Mutating a minibinder against restriction endonuclease subunit R

The target is restriction endonuclease subunit R from Cyanobacteriota, and the sequence used here may be one domain of the protein.

Target sequence: MSYSDFKSLDTLASLGIDMLEPVPSLIQADPISPSDFLQEALRRFVPLATAINTEKARSEYLIAPILSEITVINPRISLFSGKNFNVDPAQGLTGFFDFILTDNPDKLTIKAPVVVVVEAKNENINEGLPQCLATMYAARLVNQKEPEMAERTVYGTVTTGQVWRFLALTPEGKAMVDLNDRYLTPVDELLGVLVAMTTR

The starting design is a helical minibinder of 74 residues: SEDEFLKLENPNPTPEEGRARIRAMFAVFREMAENAPNFDEERLQALEQQALDSDMNLADAITLFAGYMAEVTQ

Predicted complex (target, then binder):
Amino acid sequence: MSYSDFKSLDTLASLGIDMLEPVPSLIQADPISPSDFLQEALRRFVPLATAINTEKARSEYLIAPILSEITVINPRISLFSGKNFNVDPAQGLTGFFDFILTDNPDKLTIKAPVVVVVEAKNENINEGLPQCLATMYAARLVNQKEPEMAERTVYGTVTTGQVWRFLALTPEGKAMVDLNDRYLTPVDELLGVLVAMTTR
Amino acid sequence: SEDEFLKLENPNPTPEEGRARIRAMFAVFREMAENAPNFDEERLQALEQQALDSDMNLADAITLFAGYMAEVTQ
Repeated sequence: MSYSDFKSLDTLASLGIDMLEPVPSLIQADPISPSDFLQEALRRFVPLATAINTEKARSEYLIAPILSEITVINPRISLFSGKNFNVDPAQGLTGFFDFILTDNPDKLTIKAPVVVVVEAKNENINEGLPQCLATMYAARLVNQKEPEMAERTVYGTVTTGQVWRFLALTPEGKAMVDLNDRYLTPVDELLGVLVAMTTR
Repeated sequence: SEDEFLKLENPNPTPEEGRARIRAMFAVFREMAENAPNFDEERLQALEQQALDSDMNLADAITLFAGYMAEVTQ
């Protein structure tokens, strides 16, 4: 069993997640202006990712440039992509993830605190919610091993690159979904939210 | 070209396809960087070689280049 085997919210009950509570807002943040690099990357890559329309293309050409910007804005934040995250195989908390952000400058290994989990989709965001939450739960377990980090909320997002739905898993294990999706346009607002989630 | 565009569709590239994608991406990166105030061609070439030697995925290559661009535009 792996993260990709969590296909419905009912499968999360084994992790003690009985409910995904909708909320009007997980976090408020001021917009952040994109760098010249991010503006040019999106100008070149949006048409490419749209034409290809696979999860891989959206991950590499839309999602990765946006998440990379976070690490430039705050160099303490580290971005990991396409690696194994093997936390508790007995609970199915094992396998590959699309992206993870840590509030830790170690760029080589995933170290606490894990602060944002990103699940890439090409269309149906709802289909990605269970896997994203399972990976967020594994991230919470990693943070709990470090007493100073155990009180951090784990944020998550399921995104096509153009539409971004945000999730939170509190230290107490409460799962929430933000009723207000964010969009690639305006990218300023999206960046503001993503940066805020890495620090709060 | 459209043919180069379509080559980027393979979600599971071979190592050789992956390296070709890295070279194509670094050609774009050079175009973005070459007029930066502190453009450092040797460092950009070293980043490309690093990406090729480690069979880096494009997301990791983009992250390396984003850091480079931030430094050379300061």

The site on the target is mostly helical. Its helices supply the nonpolar residues F37, A41, F45, L48, I52, A57, A64, P65 and V72, the charged residues E40, R44, K56 and E60, and the hydroxyl-bearing Y61, S68 and T71. Strands add L79, S81 and F99, and a loop adds T54.

Every structure and binding effect described here is computed, and would need testing by experiment. Each step makes a mutation in the binder and compares the result with the best design so far.

Problem 1. F65, in helix 4 of the binder, rests against target F37. What does F65A do?

Solution. Predicted binding is greatly reduced, and the variant has no reliable bound pose. Alanine removes the whole ring, so the likely cause is lost aromatic packing, against the target or within the binder. F65 stays.

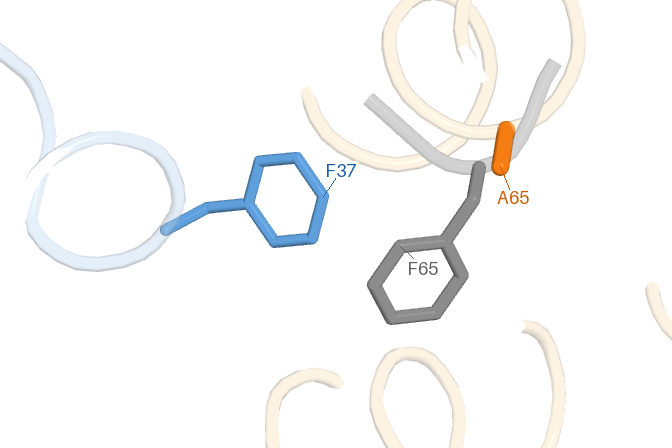
F65A beside target F37, with the old side chain in gray, the new one in orange and the target in blue. Only one of the repeated predictions is pictured each time, with dashes for its possible hydrogen bonds; the text follows the consensus of the predictions, so the two can differ.

Problem 2. V28, in binder helix 2, lies against target R44. How does V28E fare?

Solution. It sharply reduces predicted binding, and the binder can no longer be placed with confidence. Glutamate could in principle pair with arginine, but this position probably needs a compact nonpolar group, since a partly buried charge is costly. V28 is retained.

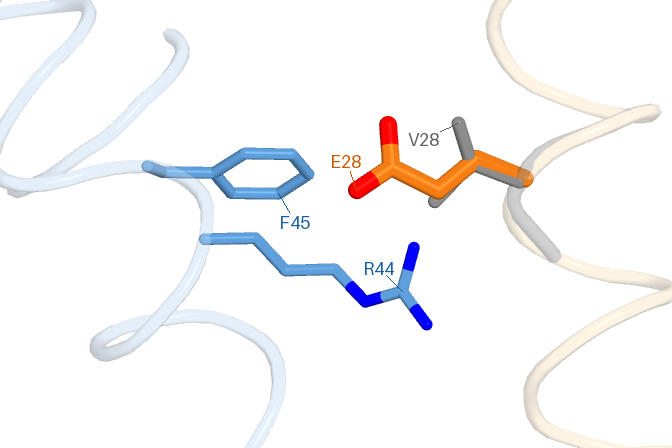
V28E laid onto the earlier design's pose, with target R44 and F45.

Problem 3. F65Y adds a hydroxyl to the binder ring that contacts target F37. What follows?

Solution. Predicted binding is much reduced, with no dependable pose. Since alanine also fares poorly, the position appears to need both bulk and a nonpolar tip. The hydroxyl may lack room or a hydrogen-bond partner, and phenylalanine remains.

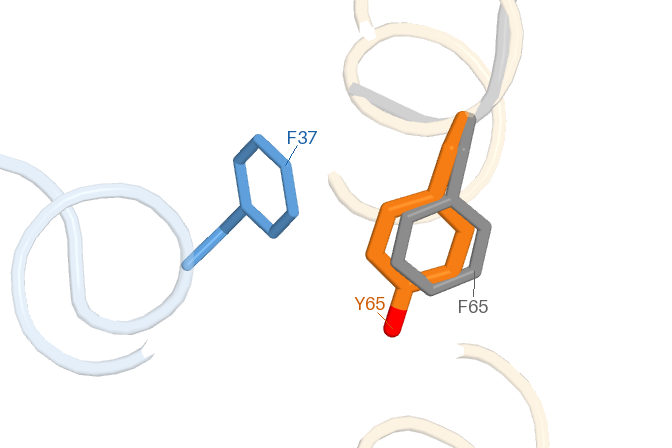
F65Y superimposed on the earlier pose, next to target F37.

Problem 4. A59, in binder helix 4, only grazes target A64, S68, S81 and F99. What is the effect of A59Y?

Solution. The reduction in predicted binding is large, and the bound arrangement becomes uncertain. Light contact need not mean spare room: alanine may allow a close approach that a tyrosine ring blocks. The mutation is dropped.

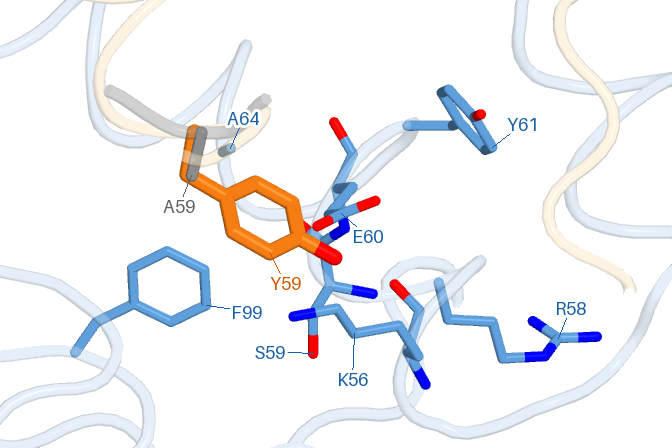
A59Y placed on the earlier pose, among target residues including E60, Y61, A64 and F99.

Problem 5. I62, also in binder helix 4, nestles against target F37, A64 and P65. What happens with I62L?

Solution. Predicted binding is strongly reduced, and no convincing pose emerges. Leucine matches isoleucine in size but branches farther from the backbone, which suggests that this patch is sensitive to shape. I62 stays.

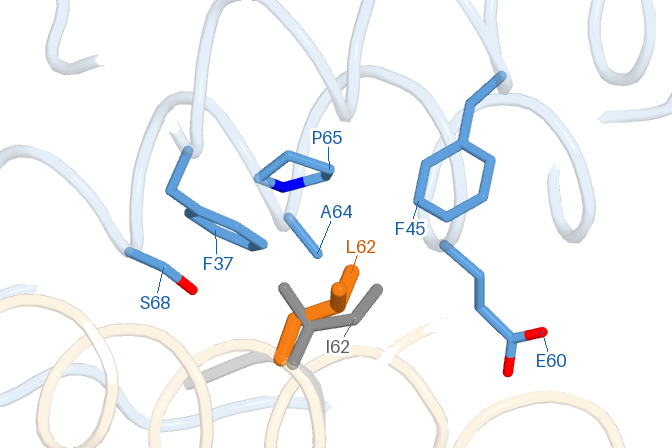
I62L overlaid on the earlier pose, with target F37, A64, P65 and their neighbours.

Problem 6. Farther along binder helix 4, M69 touches target F37. How does M69W compare?

Solution. Predicted binding is reduced, and the pose is too uncertain to assign new contacts. Flexible methionine may fit around the target ring in a way that a large, rigid indole cannot. The starting design is still the best design so far.

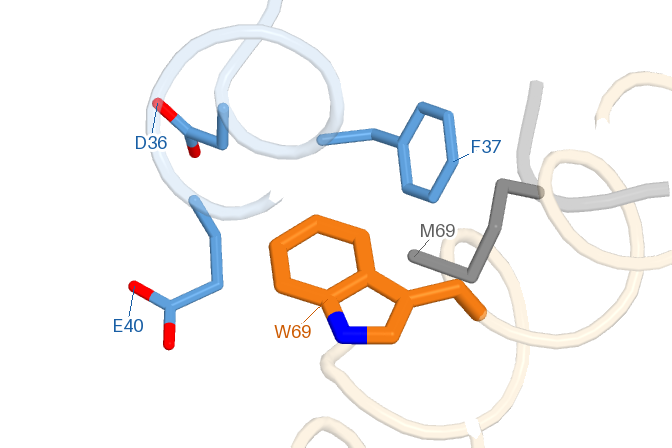
M69W near target D36, F37 and E40.

Problem 7. L8, in binder helix 1, leans on target Y61. What does L8A do?

Solution. Predicted binding is improved. A8 makes no lasting contact with the target, and binder E9 now sits near the like charge of target E60. These contacts do not explain the gain, although a smaller side chain might let helix 1 settle more comfortably. L8A is carried forward.

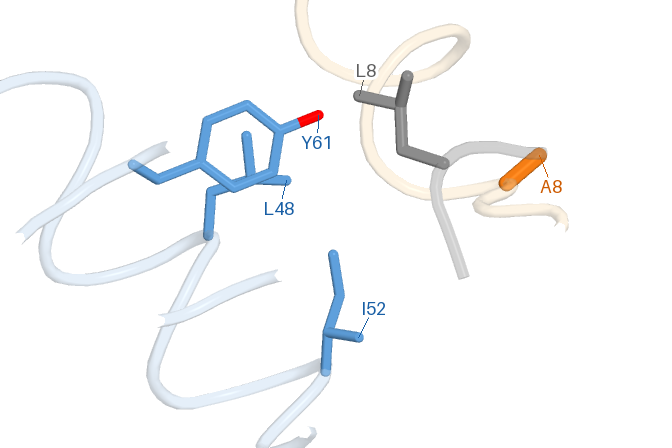
L8A with target L48, I52 and Y61.

Problem 8. F5, in binder helix 1, touches target L48 in the starting design but has no consistent contact once L8A is present. What comes of F5L?

Solution. The mutation improves predicted binding. L5 packs against target L48, while binder E2 gains packing and a salt bridge with target R44. Leucine probably fits this nonpolar spot better than the larger ring, helping the start of the helix reach the target. The best design so far becomes L8A+F5L.

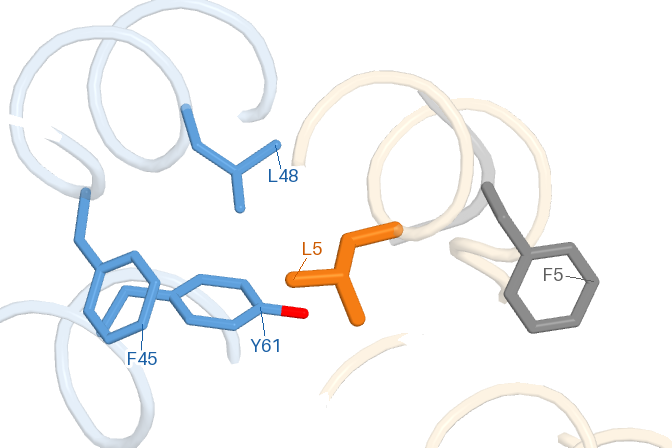
F5L with target F45, L48 and Y61.

Problem 9. P11, in the loop after binder helix 1, just brushes target K56. How does P11E fare?

Solution. Predicted binding is improved. E11 lies against target T54 and hydrogen-bonds to it, and also forms a backbone hydrogen bond with target K56. Binder R21 loses a hydrogen bond to target Y61. Replacing proline frees the backbone and adds a polar side chain, which plausibly suits the target's loop. P11E is kept.

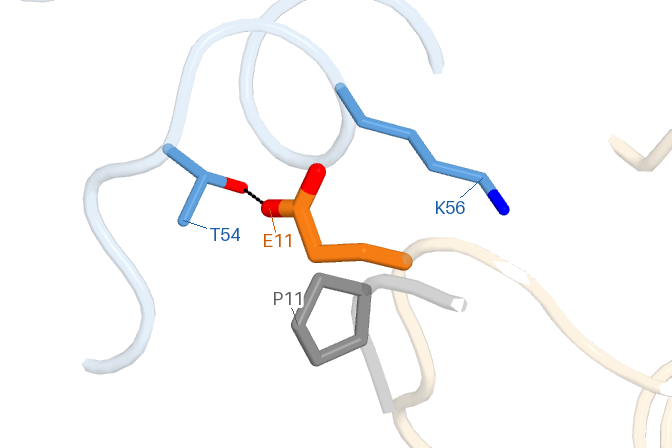
P11E beside target T54 and K56.

Problem 10. L58, in binder helix 4, sits against target E60 and Y61. What is the result of L58N?

Solution. Predicted binding is greatly reduced. N58 hydrogen-bonds to both target residues and still packs against E60, but its packing with Y61 is gone. The new bonds probably cannot repay the loss of hydrophobic contact and the cost of stripping water from an amide. L58 remains.

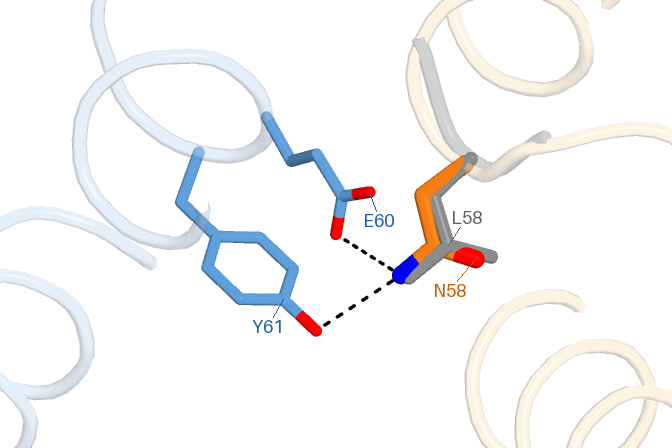
L58N with target E60 and Y61.

Problem 11. M32, in binder helix 2, reaches target F37, A41, R44 and F45. What does M32W do?

Solution. It heavily reduces predicted binding and leaves no trustworthy pose. Methionine is slender, flexible and nonpolar, and tryptophan is probably too bulky for the space among these target residues. The mutation is discarded.

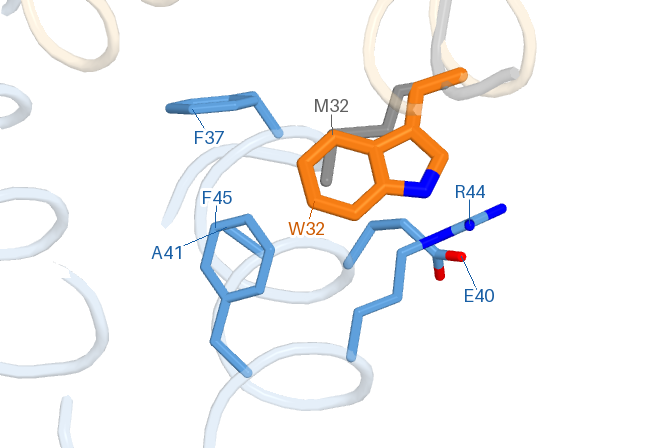
M32W laid onto the earlier pose, with target F37, E40, A41, R44 and F45.

Problem 12. N57, in the loop before binder helix 4, hydrogen-bonds to target S81. What happens with N57S?

Solution. Predicted binding is reduced by a wide margin. S57 makes only glancing contact with target S81. Elsewhere, binder E11 loses its backbone hydrogen bond with target K56, binder R21 its salt bridge with target E60, and binder A59 its packing against target F99. Serine seems too short to keep a bond that may help position the whole binder. N57 stays.

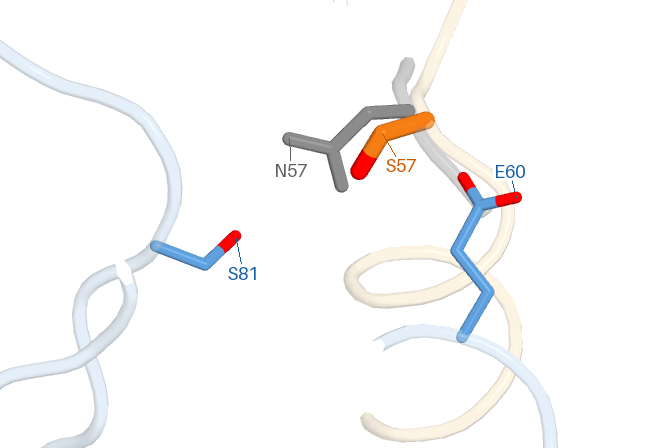
N57S near target E60 and S81.

Problem 13. E2, in binder helix 1, contacts target R44 and L48 and forms a salt bridge with that arginine. How does E2V compare?

Solution. Predicted binding is essentially unchanged. V2 packs against the same target residues without the salt bridge, and binder E31 also loses its bridge to target R44. Packing may matter more than charge pairing at this end of the helix. With no clear gain, E2 is retained.

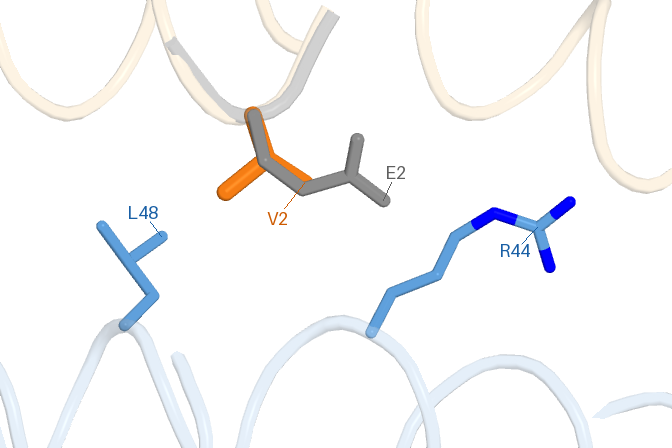
E2V with target R44 and L48.

Problem 14. L5, in binder helix 1, rests on target L48. What is the effect of L5K?

Solution. Predicted binding is sharply reduced. K5 has no stable target contact, binder E2 loses its packing and salt bridge with target R44, and binder E9 leaves target I52, although binder V28 gains contact with target R44. As in step 8, a well-fitting nonpolar residue at position 5 appears to hold helix 1 against the target. L5 stays.

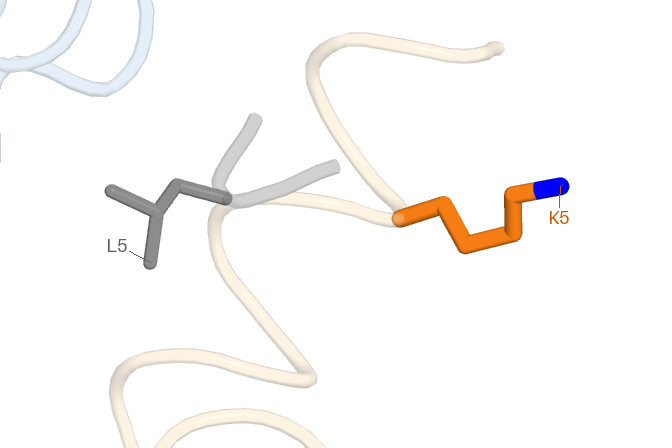
L5K with the old binder laid onto the new pose, where no target residue is close enough to be drawn.

Problem 15. M32Q puts an amide in place of the binder methionine that meets target F37, A41, R44 and F45. What follows?

Solution. A large reduction in predicted binding results, and the binder's placement is unresolved. Glutamine is close to methionine in length, so polarity is the likely trouble. Together with M32W, this suggests a need for both slimness and hydrophobicity. M32 remains.

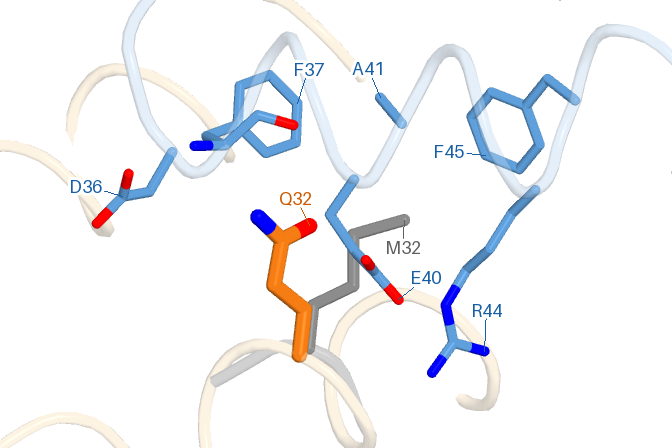
M32Q superimposed on the earlier pose, with target residues including F37, A41, R44 and F45.

Problem 16. R21, in binder helix 2, forms a salt bridge with target E60 while lying near the positive charge of target K56. What does R21S do?

Solution. Predicted binding is strongly reduced, and no reliable pose is found. Serine removes the possible repulsion but cannot form the salt bridge, which is presumably worth more. R21 is kept.

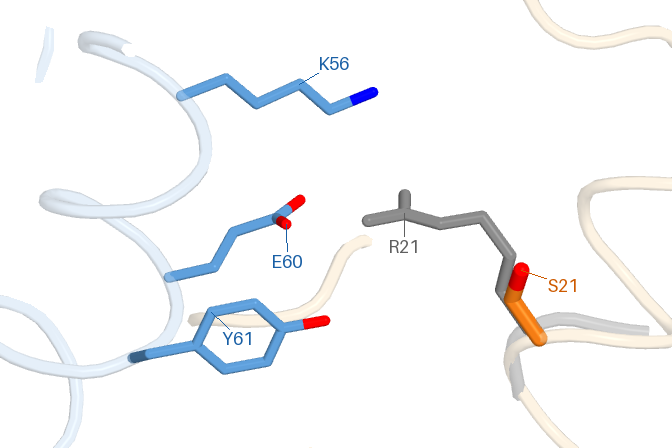
R21S overlaid on the earlier pose, with target K56, E60 and Y61.

Problem 17. E9, in the loop after binder helix 1, touches target I52 and lies near the negative charge of target E60. How does E9H fare?

Solution. Predicted binding is improved. H9 keeps the contact with target I52 and also reaches target A57. Binder E11 loses its backbone hydrogen bond with target K56, and binder L58 its packing against target Y61. Relief of charge repulsion and the added packing probably outweigh those losses. E9H is carried forward.

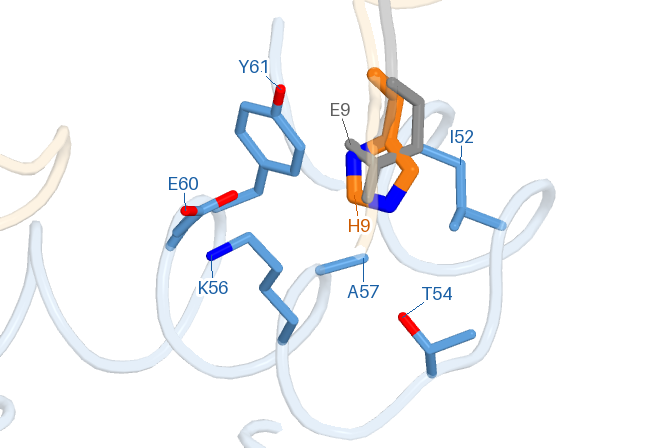
E9H among target I52, T54, K56, A57, E60 and Y61.

The best design overall is F5L+L8A+E9H+P11E. Its predicted binding is greatly improved over the starting design, and its interface is modelled with confidence.

Final sequence: SEDELLKAHNENPTPEEGRARIRAMFAVFREMAENAPNFDEERLQALEQQALDSDMNLADAITLFAGYMAEVTQ

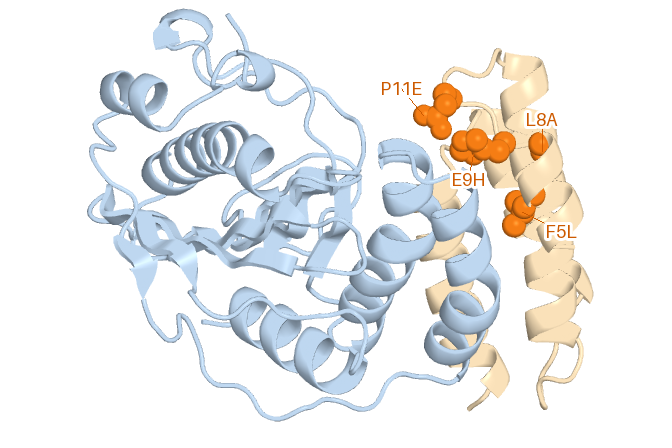
The final complex, with the target in pale blue, the binder in pale orange and the side chains of F5L+L8A+E9H+P11E as orange spheres.

Against this target, the predictions favor a closely fitted nonpolar core. Binder M32, F65, A66 and M69 gather around target F37, binder I62 covers target A64 and P65, and binder M25 and V28 meet target F45. Among the variants tried, the preferred side chains are flexible methionines at binder positions 32 and 69, phenylalanine at 65, beta-branched residues at 28 and 62, leucine at 58 and a small alanine at 59.

Around that core, the predictions favor polar side chains long enough to reach their partners: binder R21 to target E60, binder N57 to target S81 and binder E11 to target T54. In helix 1 and its loop, they favor leucine at binder position 5 against target L48, a small residue at 8, and histidine over an acid at 9, near target E60. Binder position 2 accepts either glutamate or valine.

The changes to avoid in the binder, on these predictions, are added bulk at 32, 59 or 69, added polarity or charge at 5, 28, 32, 58 or 65, altered branching at 62, and shortened side chains at 21, 57 or 65.